# Tuning a nanobody against a Helicobacter methyltransferase

The target is a class I SAM-dependent methyltransferase from Helicobacter, possibly just one domain of it.

Target sequence: MQSWENATYSGHCHLPFENESFEVVSLLAVLEHLYYPFDMMYEIARVLKPGGCLILTVPSHLAKPVLEFLSFRLKIVSEEEIRDHKRYYDRKDLASLVAASPHLRLVKHTYFQLGMNNFAVIEKER

Starting nanobody: QVQLQESGGGLVQSGGSLRLSCAASRNILSFNAMGWYRQAPGNQRELVASITNDGMTHYVDSVKGRFTISRDIAENTVYLQMNSLNPEDTAVYYCKGTRLEDDYRYDYWGKGTQVTVSS

This is the structural model for those sequences.
């Protein structure tokens, strides 16, 4: 089973892999840092084999106020820190991202960490 | 029945502009995403731009800065503004709406509109 982790998130995504190279790709706590989440999804769909899957986690909208509260309590709030989080996701946001991407479908979703995080399995159509 | 109807295609000189329209027979927010695809002769149909129901947009690299996807929710219409066109943009352009329901993806396609960019 081939898998790949860690993606560049500071710019446009061009993964250095051939089409249909991996059975499994994981994005654990990556998506919230991407300037171009659709570019990443597009490239993942390209490098997945038909029937392969993407496994991901990403903080939910509920995580935002908790992180902001802890930031205020620890030190003066920085606008740079607020800008580090590009996007928070709920199930609908993940479904829409998958819908915008060719050949992908959302096959499993659950919340964890008291609803502050999403777990999802996304499959490339065969 | 879901219907998508493209219009606005045609012949334009290199460097010119066109605006494509995709009129939908139902509320466009009922789709999880809508988008534009294109297919040149001998090629596979490829994504050009997409927009989610909450307004997030995505563009492939070859059109970034030149094309803009937008929508008018009241008119149930999605647009593609195409500027600085070049001959490589010549293709049939298709509107797509995608709805995810439970475990299934439902794709709805328009019939396509021809865009031809002359040198």
């Amino acid at each position: 089973m081939q898998s790949w982790e860690n993606a560049t998130y500071s710019g446009h995504c061009h993964l250095p892999f051939e089409n249909e190279s991996f059975e499994v790709v994981s994005l654990l706590a990556v998506l919230e840092h991407l300037y171009y989440p659709f570019d990443m999804m597009y490239e993942i769909a390209r490098v997945l084999k038909p029937g392969g899957c993407l496994i991901l986690t990403v903080p939910s909208h509920l995580a935002k106020p908790v992180l902001e509260f802890l930031s205020f309590r620890l030190k003066i709030v920085s606008e740079e820190e607020i800008r580090d989080h590009k996007r928070y996701y709920d199930r609908k946001d993940l479904a829409s991202l998958v819908a915008a991407s060719p050949h992908l479908r959302l096959v499993k979703h659950t919340y964890f960490q008291l609803g502050m995080n999403n777990f999802a399995v996304i499959e490339k159509e065969r | 029945q879901v219907q998508l109807q493209e219009s606005g295609g045609g012949l334009v000189q290199s460097g010119g502009s066109l605006r494509l329209s995709c009129a939908a027979s139902r509320n466009i927010l009922s789709f999880n995403a809508m988008g534009w695809y294109r297919q040149a002769p001998g090629n596979q149909r490829e994504l050009v731009a997409s927009i989610t129901n909450d307004g997030m947009t995505h563009y492939v690299d070859s059109v970034k800065g030149r094309f803009t996807i937008s929508r008018d929710i009241a008119e149930n219409t999605v647009y593609l503004q195409m500027n600085s066109l070049n001959p490589e943009d010549t293709a049939v352009y298709y509107c797509k709406g995608t709805r995810l329901e439970d475990d299934y993806r439902y794709d709805y396609w328009g019939k396509g509109t021809q865009v031809t960019v002359s040198s």

The site spans helical residues around target F38 and from R91 to A100, a strand from L104 to V107, and nearby loop residues such as R87. Numbering runs sequentially along each chain, without an antibody scheme. All structures and binding effects here are computed rather than measured, and may be mistaken.

Each candidate carries substitutions in the nanobody and is compared with the baseline, the best design so far.

## S50->N/N53->F/D103->N

Q: What happens when CDR2 gains an amide and an aromatic ring, and CDR3 loses a charge?

A: Predicted affinity stays about the same, so the baseline stands. Binder N50 hydrogen-bonds to the backbone of target A100, and F53 rests against target K92 and S96, all only grazed before. Binder N103 keeps the backbone hydrogen bond to target R105 and adds contact with V107. The extra contacts bring no evident benefit.

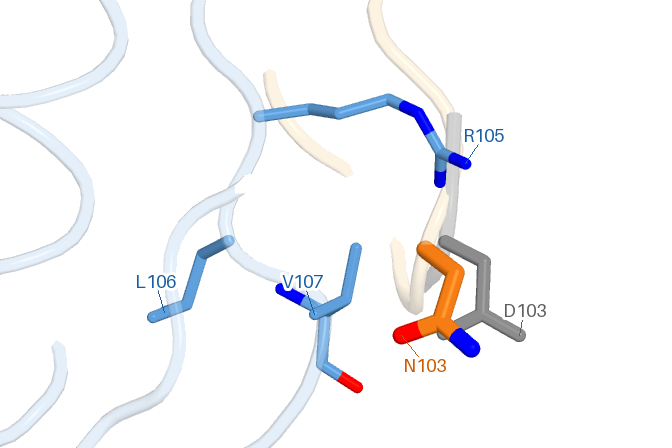
D103->N beside target R105, L106 and V107, with the old side chain gray, the new one orange and target residues blue. These views use one predicted model apiece and draw its polar contacts as dashes; the text follows the consensus of the predictions, so the two can differ.

## N32->D/M56->V/H58->F

Q: How does an acid in CDR1 fare alongside valine and phenylalanine in CDR2?

A: This combination is expected to enhance affinity and becomes the baseline. Binder F58 gives up histidine's hydrogen bond to target D39 but lies against F38, D39 and now Y42. Binder V56 loses methionine's contacts with target P37 and F38 and only brushes R87. Binder D32 keeps its backbone hydrogen bond to target S96 but leaves A99. Phenylalanine plausibly suits this aromatic patch, though no substitution can be credited alone.

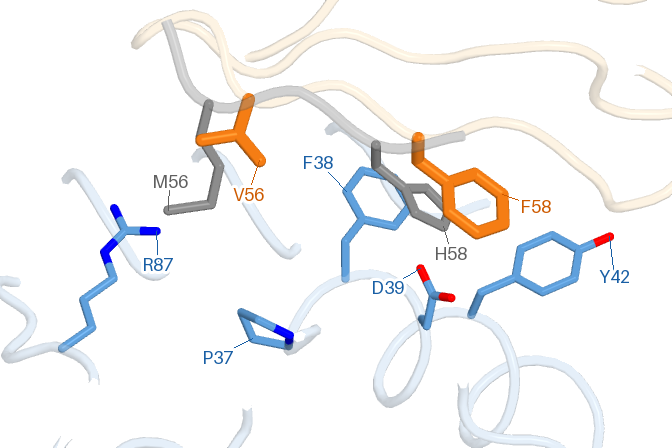
H58->F and M56->V near target P37, F38, D39, Y42 and R87.

## R105->T

Q: What if this long CDR3 arginine becomes threonine?

A: Binding is predicted to change little, and the baseline stays. Binder R105 hydrogen-bonds to the backbone of target V98, A99, S101 and L104 and forms a salt bridge with E125. Threonine merely skims the target's own R105, while binder L100 trades target A95 for L106. The contacts do not explain why so much loss is tolerated.

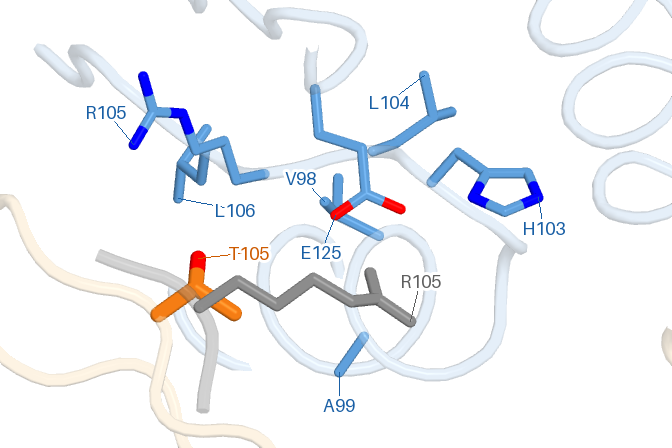
R105->T near target V98, A99, L104, R105 and E125.

## T52->Q/D54->E/D103->N

Q: What comes of lengthening two CDR2 side chains and neutralizing D103 in CDR3?

A: The candidate is predicted to weaken binding greatly and is dropped. No reliable complex emerges. In the baseline, binder T52 touches target F38 and S96, while binder D54 and D103 form salt bridges with target R87 and R105, respectively. Since D103->N was tolerated in an earlier combination, the longer CDR2 residues are the likelier cause.

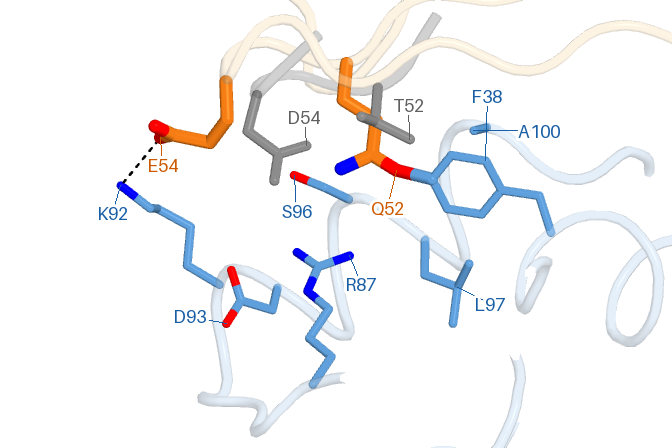
T52->Q and D54->E near target F38, R87, D93 and S96.

## D103->P

Q: How does proline do at this CDR3 position?

A: Proline is predicted to strengthen binding and is carried forward. The salt bridge to target R105 goes, but the backbone hydrogen bond to it and the V107 contact remain. Next door, binder D102 gains a salt bridge with target R91 and contact with L106, and binder R105 regains contact with target A99. Proline restricts the backbone, so it may hold the loop in a shape that fits the target's strand.

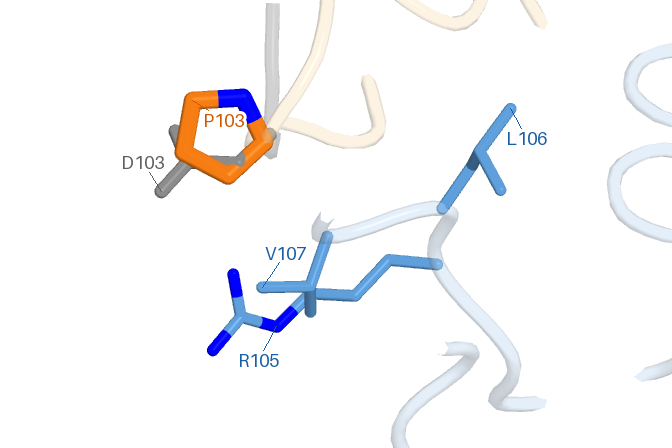
D103->P beside target R105, L106 and V107.

## D32->S/R105->N

Q: What follows from replacing a charge in each of CDR1 and CDR3 with a small polar group?

A: The pair is expected to reduce affinity and is not kept. Binder S32 retains the backbone hydrogen bond to target S96 but loses A95. Binder N105 swaps arginine's backbone network for a hydrogen bond to the backbone of target A95. Binder L100 also leaves target V98 and A99, and binder K64 loses its salt bridge to target D39, suggesting a wider loosening.

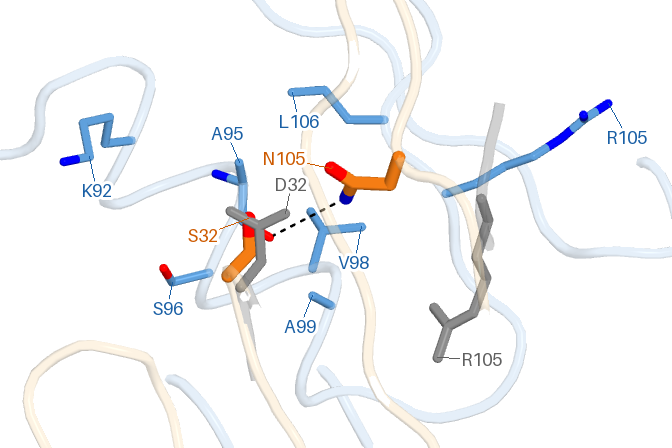
R105->N and D32->S near target A95, S96, V98 and A99.

## N53->D/D102->G

Q: What if CDR2 gains an acid while CDR3 exchanges one for glycine?

A: Expected affinity falls sharply, and the baseline holds. The candidate has no dependable placement. Baseline N53 makes a backbone hydrogen bond to target S96, and binder D102 engages target R91 and L106. Glycine removes that salt bridge and may slacken the loop, though either substitution could be responsible.

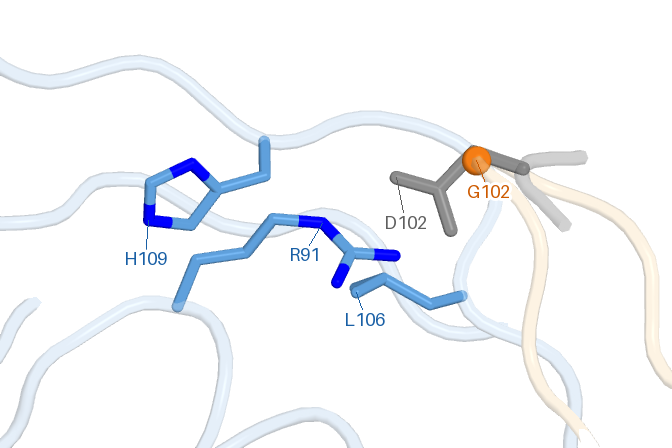
D102->G near target R91, L106 and H109, with the candidate laid onto the baseline's pose.

## P103->R

Q: How does arginine compare with proline in CDR3?

A: Arginine is predicted to weaken binding severely and is discarded. No convincing binding mode appears. Binder P103 sits by target V107 and R105, so arginine would put like charges close together while removing proline's rigidity.

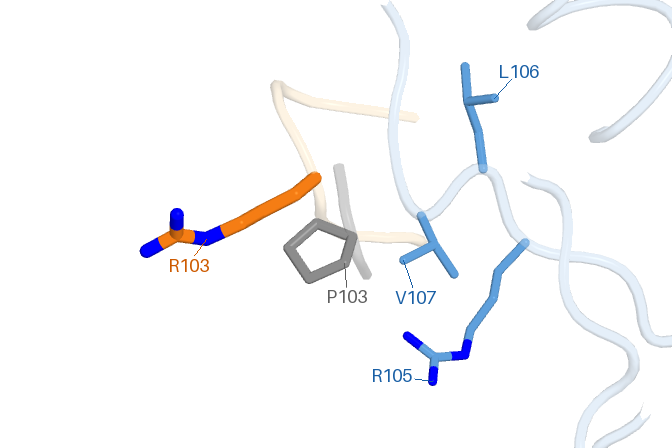
P103->R near target R105, L106 and V107, overlaid on the baseline's pose.

## S50->F/T52->S/R105->T

Q: What happens with a larger residue at 50 and a smaller one at 52 in CDR2, plus threonine in CDR3?

A: A large predicted loss of affinity rules this candidate out, and its placement is uncertain. Baseline S50 nestles against target F38 and A100, hydrogen-bonding to the latter's backbone, and binder T52 touches target S96. Phenylalanine may crowd that space. R105->T again removes arginine's network, though alone it was tolerated before proline arrived.

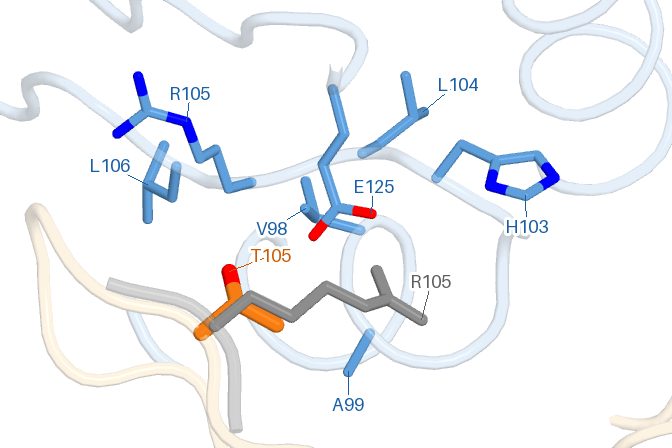
R105->T near target V98, A99, L104 and E125, superposed on the baseline's pose.

## T98->M/R105->G

Q: What do methionine and glycine do at these CDR3 positions?

A: Together they are expected to reduce affinity greatly, so neither is kept. No trustworthy complex forms. Binder T98 and R105 both meet target A99 in the baseline. Methionine may overfill that spot, while glycine cannot reproduce arginine's hydrogen bonds.

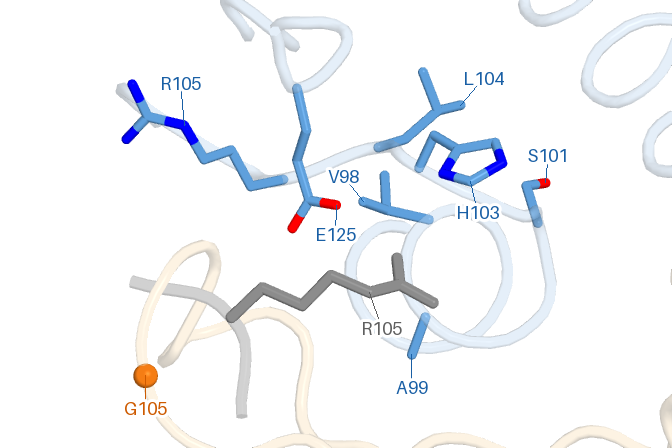
R105->G near target V98, A99, S101 and L104, laid onto the baseline's pose.

## T98->S

Q: What is the effect of removing one methyl group in CDR3?

A: Binding is predicted to weaken greatly, and threonine stays. The serine candidate cannot be placed with confidence. Binder T98 rests against target A99, and its branched shape may support both that contact and the loop. So modest a contact does not fully explain the drop.

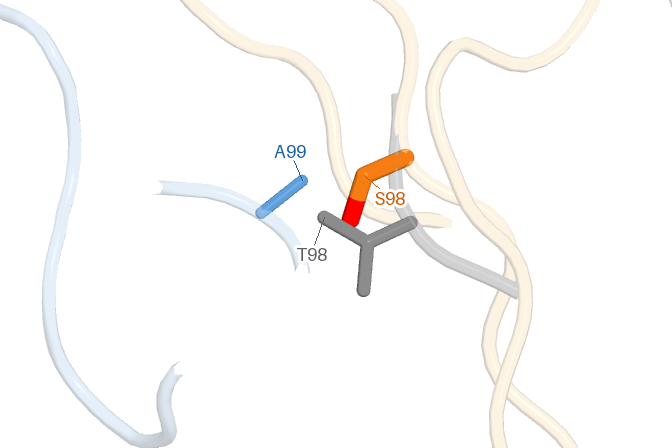
T98->S beside target A99.

## S50->N

Q: How does this CDR2 asparagine fare on its own?

A: It is expected to reduce affinity steeply and is set aside. No credible pose replaces the one in which binder S50 fits against target F38 and A100. Asparagine was tolerated in the first candidate, when serine hardly reached the target, so the later fit may leave less room.

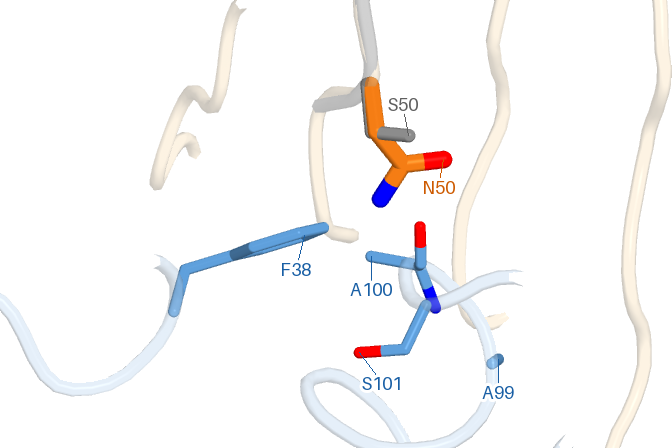
S50->N near target F38, A99, A100 and S101, overlaid on the baseline's pose.

## A33->I/N53->A/D54->H

Q: What comes of enlarging a CDR1 alanine while altering two polar CDR2 residues?

A: The trio is predicted to weaken binding markedly and is rejected. Its docking is unresolved. Baseline A33 lies against target A99 and A100, where isoleucine may be too bulky. Histidine also removes binder D54's charge beside target R87, while alanine could in principle keep N53's backbone bond to target S96. The effects cannot be separated.

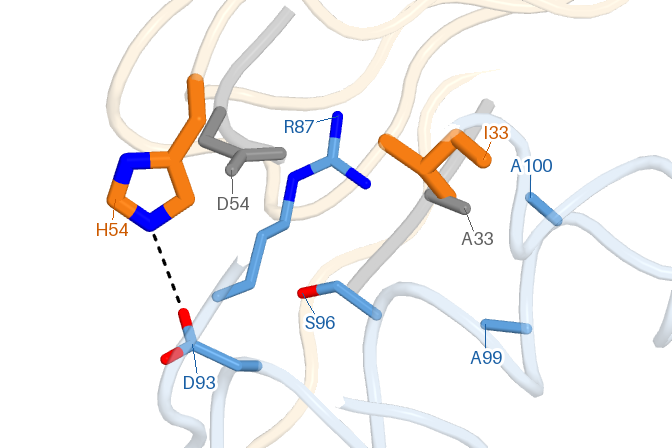
A33->I and D54->H near target R87, D93, A99 and A100.

## D54->S

Q: What if this CDR2 aspartate becomes a small, neutral residue?

A: Serine is expected to reduce affinity, leaving the baseline in place. The nanobody adopts a different pose, with S54 touching target Y36 and hydrogen-bonding to D39. Aspartate's salt bridge to target R87 apparently helps set the orientation, outweighing any repulsion from nearby target D93.

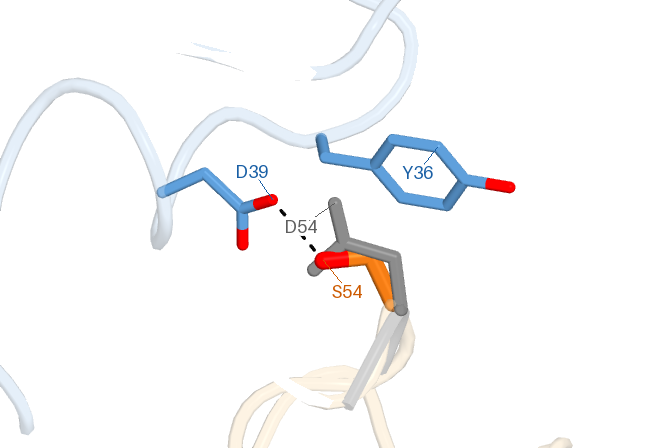
D54->S near target Y36 and D39, with the baseline binder laid onto the candidate's pose.

## D54->M

Q: How does a hydrophobic side chain do in the same place?

A: Predicted binding is far weaker, so aspartate remains. No well-defined complex results. Methionine cannot pair with target R87 and probably suits the charged surroundings of R87 and D93 poorly.

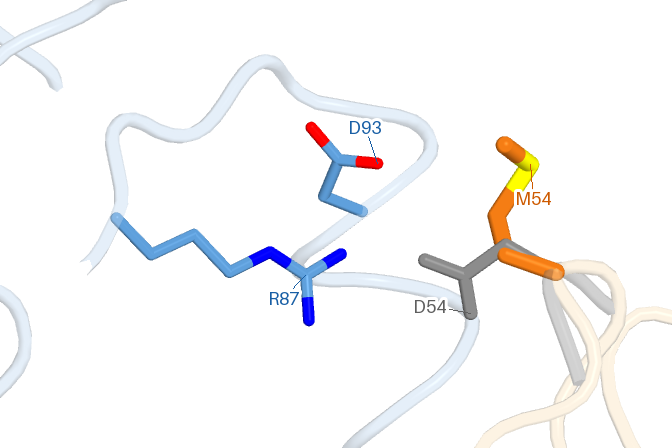
D54->M near target R87 and D93, superposed on the baseline's pose.

## D54->R/L100->H/D102->G

Q: What follows from reversing the CDR2 charge and placing histidine and glycine in CDR3?

A: These substitutions are expected to reduce affinity drastically and are dropped. The pose is indeterminate. They remove the acids paired with target R87 and R91, and put a polar ring where binder L100 covers target A95, V98 and A99. Any of these could contribute.

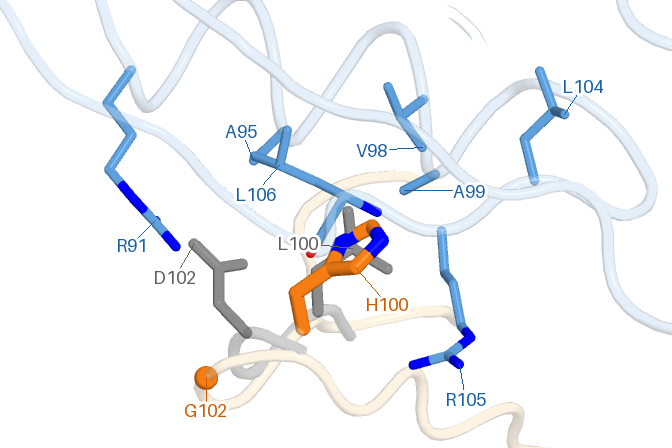
L100->H and D102->G near target R91, A95, V98, A99 and L106.

## P103->N

Q: How does asparagine compare with the CDR3 proline?

A: Asparagine is predicted to weaken binding, so proline stays. Binder N103 preserves the contacts with target R105 and V107. However, binder D102 loses target R91 and L106, and binder R105 loses its close fit against target A99. These are the contacts that arrived with proline, supporting the idea that it positions its neighbors.

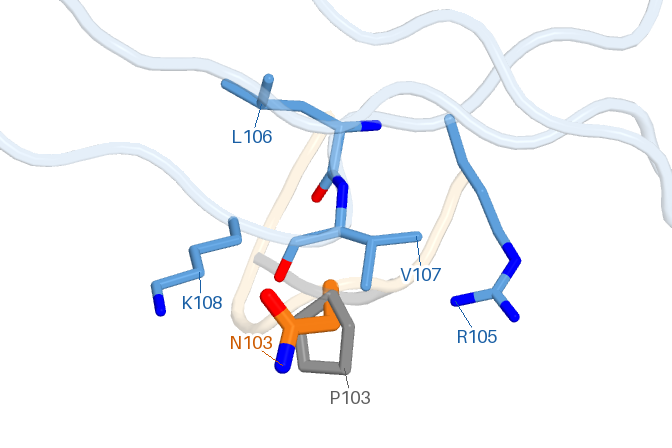
P103->N beside target R105, L106, V107 and K108.

## T52->V/R99->T

Q: What happens with valine in CDR2 and threonine for an arginine in CDR3?

A: The pair is expected to enhance affinity and becomes the baseline. Binder V52 touches target F38 as well as the S96 that threonine met. Neither residue at binder position 99 contacts the target steadily. Binder D32's hydrogen bond to target S96 and binder R105's close fit against target A99 are lost. Swapping a hydroxyl for a methyl plausibly suits F38, but an indirect effect of R99->T is also possible.

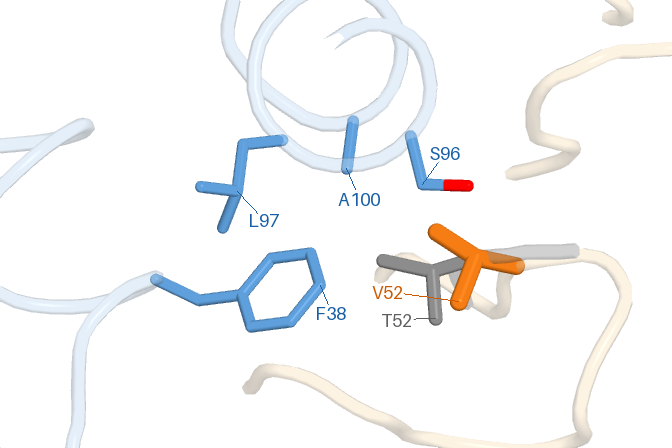
T52->V near target F38, S96, L97 and A100.

## The resulting nanobody

The best design carries N32->D/T52->V/M56->V/H58->F/R99->T/D103->P. It is predicted to bind far more strongly than the start, with moderate confidence in the modelled interface.

Final sequence: QVQLQESGGGLVQSGGSLRLSCAASRNILSFDAMGWYRQAPGNQRELVASIVNDGVTFYVDSVKGRFTISRDIAENTVYLQMNSLNPEDTAVYYCKGTTLEDPYRYDYWGKGTQVTVSS

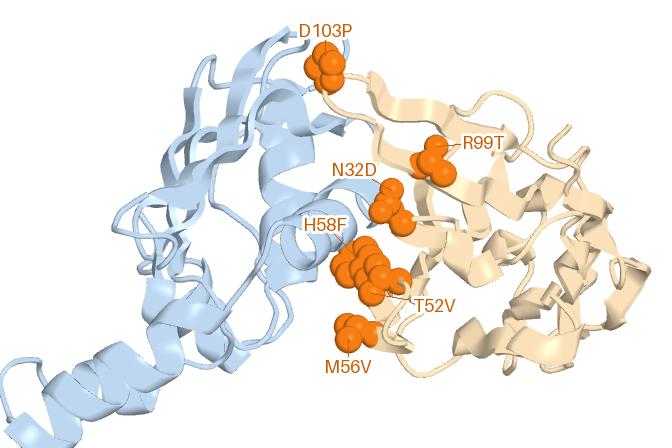
The final complex, with the target pale blue, the binder pale orange and side chains that differ from the start as orange spheres.

## What this target wants

The predictions favor nonpolar cover for target F38 and Y42, supplied by binder V52, V56, F58 and framework L47 and V60, although the substitutions here were only tested in groups. Around target A95 to A100, they favor compact binder A33, S50 and T98 alongside hydrophobic L100.

At the edges, they favor aspartate at binder 54 facing target R87, and proline at binder 103, which appears to position D102 against target R91. Framework K64 pairs with target D39. Binder R105 bonds extensively to the target's backbone, though threonine matched it in an earlier baseline.

The predictions argue against enlarging binder S50 in this fit, trimming T98, neutralizing D54, or giving up P103, especially for a positive charge beside target R105.